# Mutational analysis of a minibinder against a tick sulfotransferase domain-containing protein

The target was a sulfotransferase domain-containing protein from Ixodidae.

Target sequence: MAEFKHHSSLQVIDGDLYTITNNATLIREVLQFEPSSEHVIIVSYYASGTHWMQQMCQLVLHGGRSAATHGEFWNRSPFLEDSGIRVTEVTSSPRLLTTHLRPGKITMNGSAKYVYVCRKPWDVCVSLYDFLRQMPVSPLEISFDEFVDMFLDGRLPVPEYFGHVYAGFLLRNEPNVFFVTYEEITKDTRGVVVRLANFLGEQYRKRN

Starting binder sequence: TLIDKYYSFAEFLINEGGSDDDDDVELLLSFVKWFIENFFSDDEDDEEFNFIFFFYLTRYLLRQLRER

Each effect described here rests on a computed assessment of a predicted complex, so neither structures nor outcomes were measured.

## L27T and F53Y

The variant carrying L27T and F53Y ranked about level with the starting design, which remained the parent. In binder helix 2, position 27 exchanged contact with the target's L170 for contact with Y166. In helix 3, Y53 still lay against target residues P121 and W122, losing L152 but gaining a hydrogen bond to the W122 backbone. Gains and losses may have offset each other.

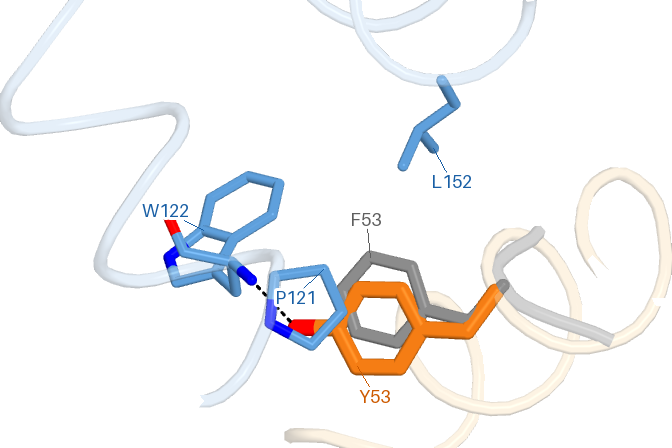
F53Y beside target residues P121, W122 and L152, with the old side chain in gray, the new one in orange and the target's residues in blue. These views use one predicted model apiece and draw its polar contacts as dashes; some don't hold up in repeat predictions, and the text doesn't count them.

## F39Y and L57R

Combining F39Y with L57R gave a far poorer predicted binder, and the complex could not be modelled with confidence. In the parent, F39 of helix 2 rested among the target's R119, K120, P121, T181 and E183, while L57 of helix 3 met target F162. Either an added hydroxyl in the first site or a charge against the aromatic ring in the second could have been costly.

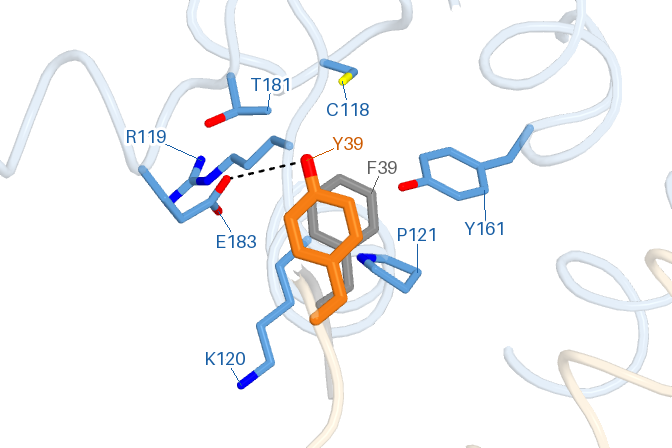
F39Y with target residues C118, R119, K120, P121, T181 and E183 around it.

## L28Q and F55V

L28Q with F55V improved predicted binding, and this variant became the parent. L28 in helix 2 had packed against the target's Y166, which glutamine only grazed. Position 55 in helix 3 had no stable contact with the target before or after. The contacts therefore did not explain the gain.

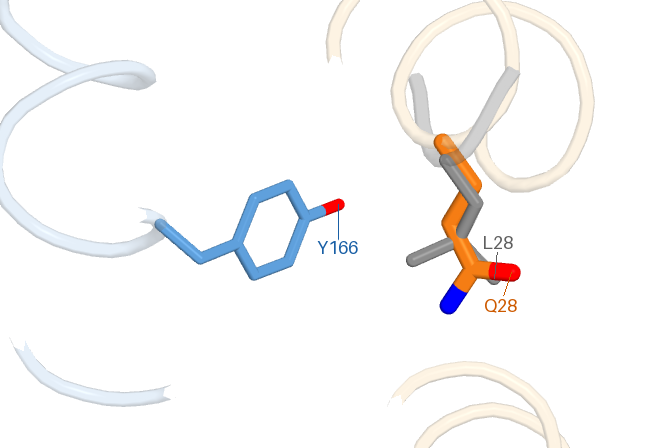
L28Q next to target residue Y166.

## I52S and Y56N

With I52S and Y56N, both in helix 3, the design ranked far lower. Isoleucine and serine alike only brushed the target's L152. Y56 had covered target L152, D153 and F162, whereas the shorter asparagine no longer reached D153. Replacing two large side chains with small polar ones probably left this largely hydrophobic patch poorly covered.

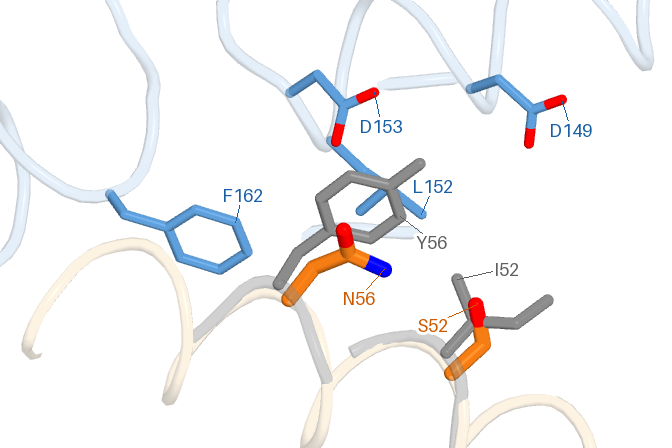
Y56N and I52S facing target residues D149, L152, D153 and F162.

## D24E, L27A, I52L and Y60F

The set D24E, L27A, I52L and Y60F was computed to be favorable and was carried forward. In helix 2, the longer E24 formed a hydrogen bond to the target's Y166 that aspartate had not made, while A27 gave up close contact with target L170. In helix 3, L52 settled against target L152, which isoleucine had only skimmed. F60 kept the tyrosine's contacts with target E160, F162, G163 and Y166, suggesting that the hydroxyl was dispensable. The new hydrogen bond and closer packing were plausible contributors, but neither was tested alone.

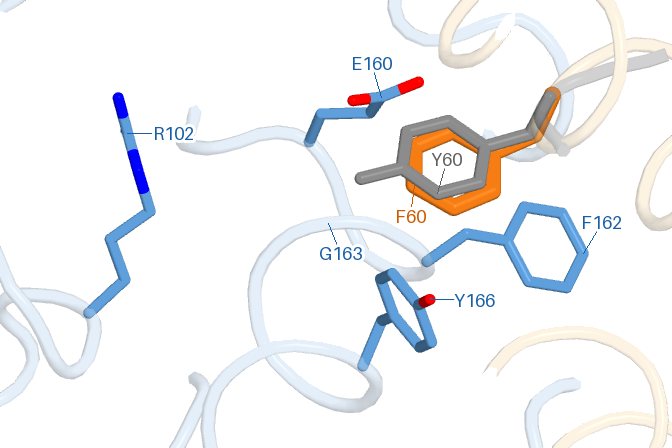
Y60F among target residues R102, E160, F162, G163 and Y166.

## Q28S and Y56M

Predicted binding was reduced by Q28S and Y56M. Serine, like glutamine, made only marginal contact with the target's Y166. Methionine retained target L152 and F162 but lost the tyrosine's contacts with D149 and D153, including a hydrogen bond to D149. The binder's E24 also lost its hydrogen bond. Position 56 appeared to suit a side chain offering both a hydrophobic face and a polar tip.

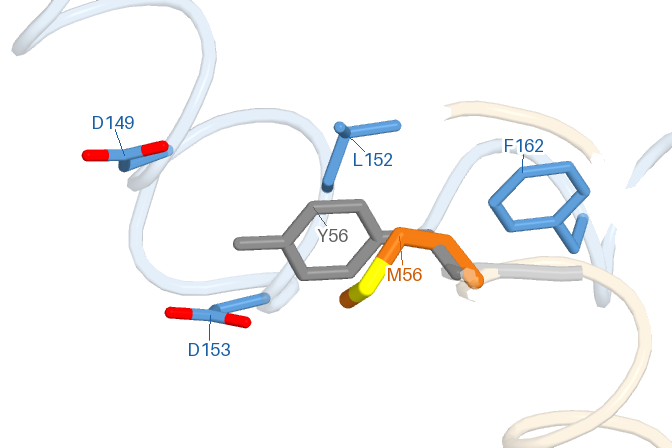
Y56M with target residues D149, L152, D153 and F162.

## F31M and F60L

F31M together with F60L ranked far below the parent. In helix 2, M31 preserved the phenylalanine's contacts with the target's V165, Y166 and F169. L60, however, kept only target F162 and lost E160, G163 and Y166. A flat ring probably covers the surface over a glycine better than a branched leucine does, although M31 may have shared in the loss.

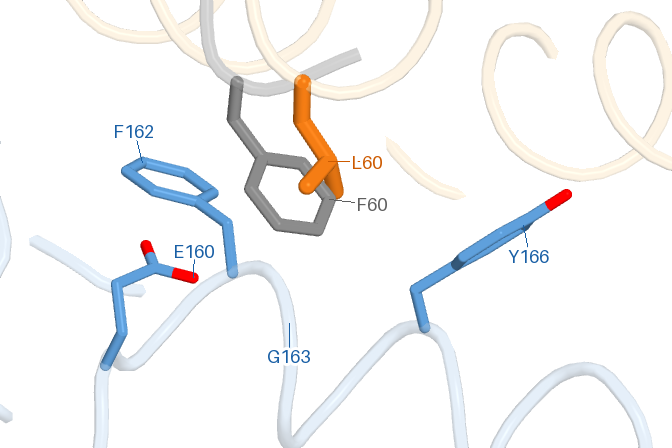
F60L beside target residues E160, F162, G163 and Y166.

## Q28D, F35Q, R59E and R63Y

The mutations Q28D, F35Q, R59E and R63Y were computed to be strongly unfavorable. D28 gained a hydrogen bond to the target's Y166 as E24 lost its own. F35 in helix 2 had nestled against target P121, Y161 and F162, but glutamine only grazed F162 and V165. In helix 3, both arginines had been loosely in touch with target D153; E59 placed a like charge near it, and Y63 made no lasting contact. Lost hydrophobic packing and charge repulsion were both likely costs.

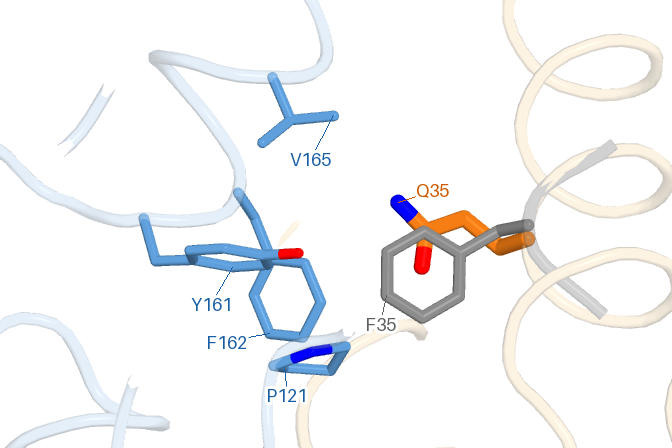
F35Q near target residues P121, Y161, F162 and V165.

## F31M and F53W

Pairing F31M with F53W produced a poorer predicted binder. M31 again reached the target's V165, Y166 and F169. W53 kept target P121 and L152 but lost W122, while the binder's W34 and Y56 lost target V165 and F162, respectively. The bulkier indole may have disturbed the fit, or methionine may have been an imperfect substitute for a ring.

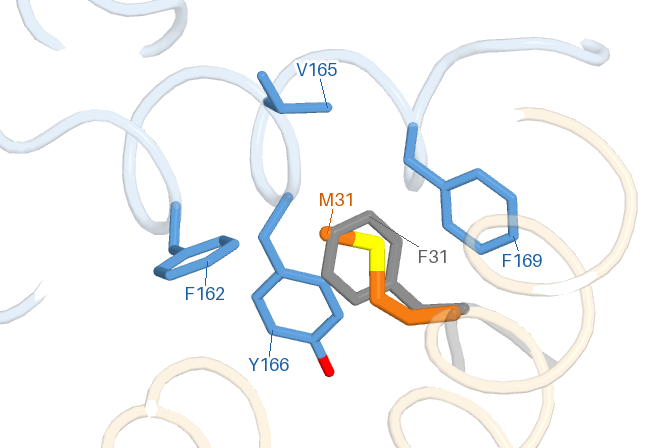
F31M against target residues F162, V165, Y166 and F169.

## F31Y, F39L, F53W and F60L

A variant bearing F31Y, F39L, F53W and F60L ranked far lower and had no reliable modelled arrangement on the target. The four phenylalanines had covered target surfaces around F169, K120, W122 and G163, respectively. Enlarging two and shrinking two presumably spoiled the fit, but no single mutation could be held responsible.

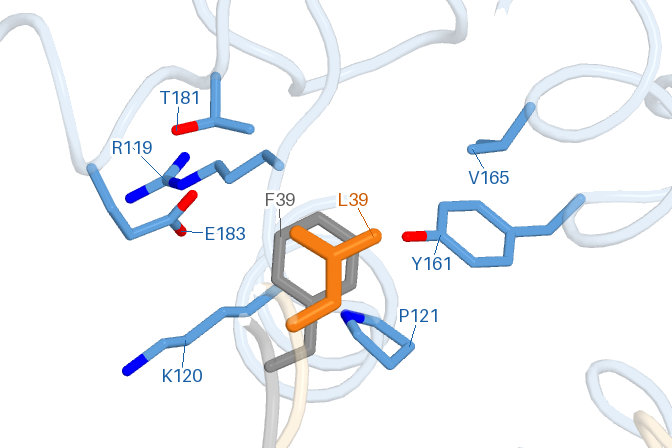
F39L with target residues R119, K120, P121, Y161, T181 and E183.

## Q28L and L52F

Q28L and L52F reduced predicted binding. Both actually added contact: L28 pressed on the target's Y166, and F52 reached target V148 as well as L152. Elsewhere, E24 lost its hydrogen bond to target Y166, W34 lost target T181 and F60 lost target E160. Extra hydrophobic contact at these positions may have come at the expense of the wider fit.

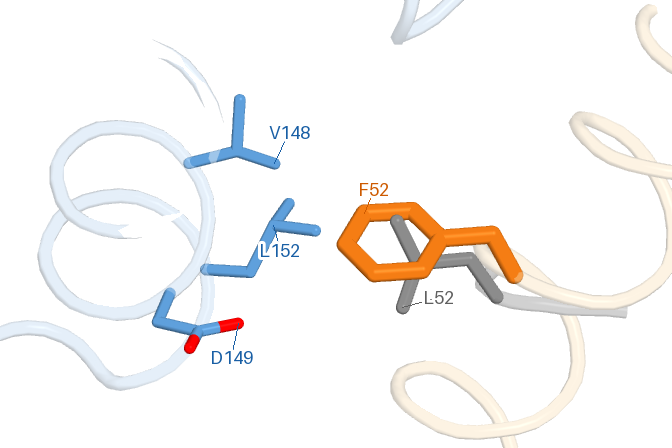
L52F beside target residues V148, D149 and L152.

## F31L, L52N, L57I and F60I

Predicted binding fell sharply with F31L, L52N, L57I and F60I, and the binder could not be placed confidently. The mutations removed both rings that had flanked the target's Y166, introduced a polar residue opposite target L152 and changed the branching next to target F162. Lost aromatic packing was a plausible cause, though not a separable one.

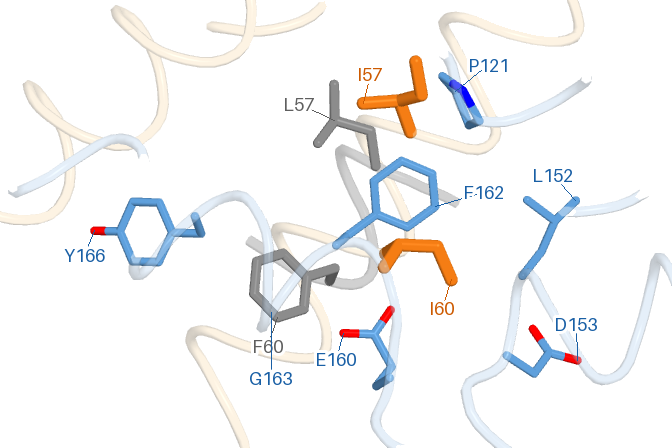
F60I and L57I with target residues including L152, E160, F162, G163 and Y166.

## S30N, F39L, F49L and L57M

With S30N, F39L, F49L and L57M, predicted binding was essentially unchanged, and the parent was kept. N30 in helix 2 maintained contact with the target's F169, while L49 and M57 in helix 3 maintained contact with target W122 and F162, respectively. L39 kept only target K120 of the phenylalanine's partners. New packing of the binder's Q28 and L61 on target Y166 may have compensated. In this combination, at least, the rings at positions 39 and 49 were dispensable.

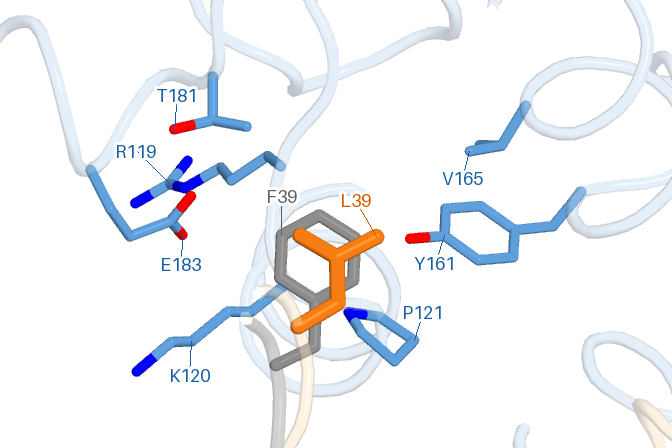
F39L near target residues R119, K120, P121, T181 and E183.

## F35L and F39Y

F35L combined with F39Y was a much poorer predicted binder. L35 lost the target's P121, Y161 and F162 entirely. Y39 retained target R119, K120 and P121 but not T181 or E183, and the binder's F53 shifted from target W122 and L152 to F162. Leucine was probably too short for position 35, although F39Y had also appeared in an earlier variant that ranked far lower.

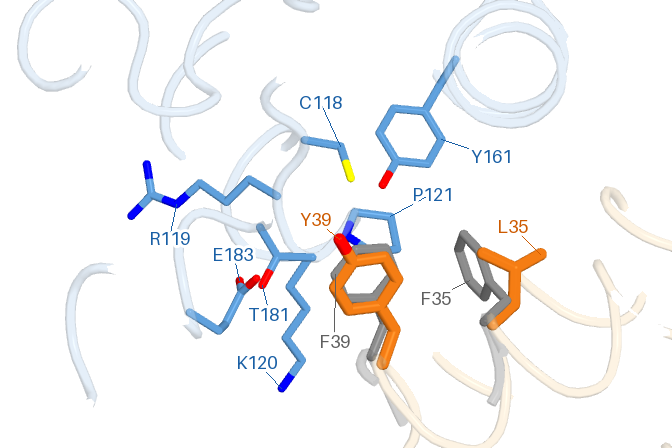
F39Y and F35L among target residues including R119, K120, P121, Y161, T181 and E183.

## Q28I, S30T, F31I and F49L

The combination of Q28I, S30T, F31I and F49L ranked far below the parent. T30 and L49 kept their respective contacts with the target's F169 and W122. I31 lost target V165, I28 had no stable contact, and the hydrogen bond from E24 disappeared. Beyond the poorer reach at position 31, three closely spaced β-branched residues may have destabilized helix 2.

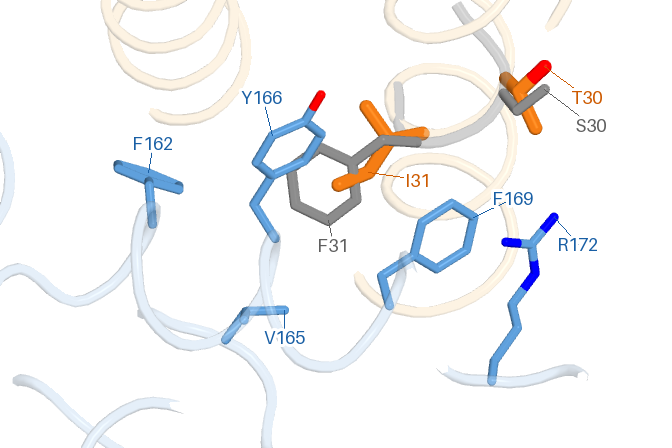
F31I and S30T beside target residues F162, V165, Y166, F169 and R172.

## Q28H, F35I, F53M and R63L

Q28H, F35I, F53M and R63L were together computed to be unfavorable. H28 packed against the target's Y166 and hydrogen-bonded to it, but E24 lost its bond to that residue. I35 and L63 had no persistent contacts, and M53 held only target P121, losing W122 and L152. The gain at position 28 apparently could not offset the loss of two rings around target P121.

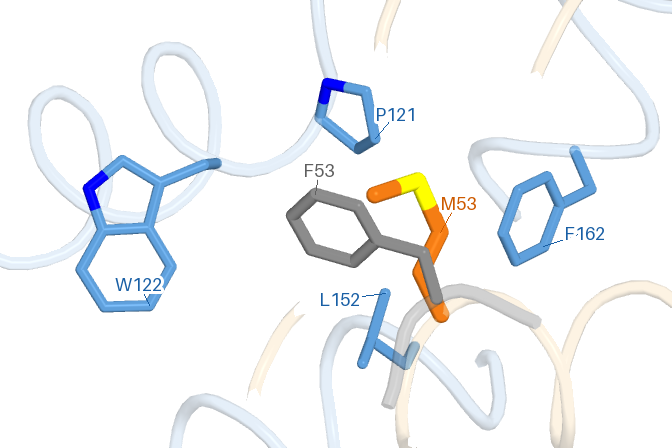
F53M with target residues P121, W122, L152 and F162.

## G17A and E44P

The variant with G17A and E44P ranked higher and replaced the parent. Neither position 17 in helix 1 nor position 44 in helix 3 made stable contact with the target, before or after mutation. Alanine favors helices more than glycine does, and proline can suit the start of a helix, so any benefit may have come through the binder's own fold.

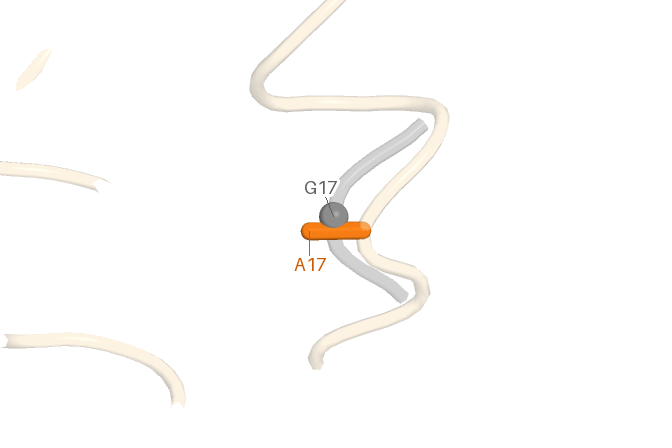
G17A, with no target residue close enough to be drawn.

## F31G, F35Y, Y56F and R59Y

Introducing F31G, F35Y, Y56F and R59Y greatly reduced predicted binding and left the binder's placement uncertain. G31 removed the side chain that had met the target's V165, Y166 and F169, and Y35 added a hydroxyl at a hydrophobic site. F56 could not provide the parent's hydrogen bond to target D149, nor Y59 its salt bridge to target D153. Any of these changes could have contributed.

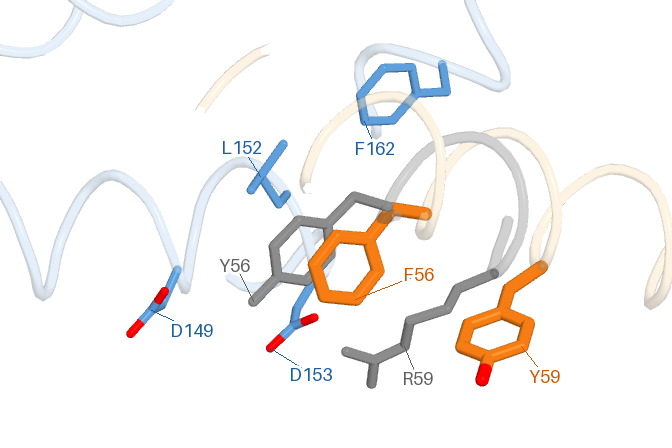
Y56F and R59Y facing target residues D149, L152, D153 and F162.

## The final design

The best design carried G17A, D24E, L27A, L28Q, E44P, I52L, F55V and Y60F. It ranked far above the starting design, and its interface was predicted with confidence.

Final binder sequence: TLIDKYYSFAEFLINEAGSDDDDEVEAQLSFVKWFIENFFSDDPDDEEFNFLFFVYLTRFLLRQLRER

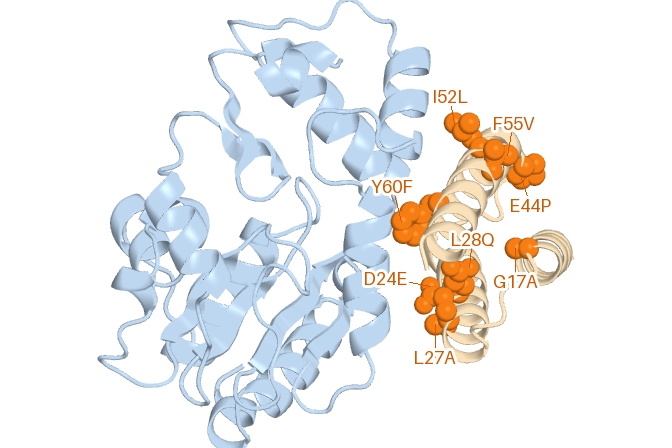
The final complex, with the target in pale blue, the binder in pale orange and side chains that differ from the start as orange spheres.

## What the predictions favor

The predictions favored an aromatic surface spanning binder helices 2 and 3, although mutations always came in groups and individual preferences remain inferences. F31 covered the target's V165, Y166 and F169; F35 covered P121, Y161 and F162; and F60 lay across E160, F162, G163 and Y166. Every variant replacing F31, F35 or F60 ranked lower. W34, which was never varied, reached target C118, V165, F169, F179 and T181. Position 53 accepted phenylalanine or tyrosine against target P121 and W122, whereas variants with tryptophan or methionine ranked lower. Positions 39, 49 and 57 tolerated other hydrophobic side chains in one combination.

Around this core, the favored design had leucine at position 52 against target L152, tyrosine at 56 bonding to target D149, arginines at 59 and 63 forming salt bridges with target D153, and glutamate at 24 bonding to target Y166. Glutamine at 28 sufficed with little contact, and mutations away from the interface also improved predicted binding.

The predictions argued against small or polar replacements in the hydrophobic core, tyrosine at position 39, a negative charge near target D153, and added bulk at positions 28 and 52 that gains local contacts while others are lost.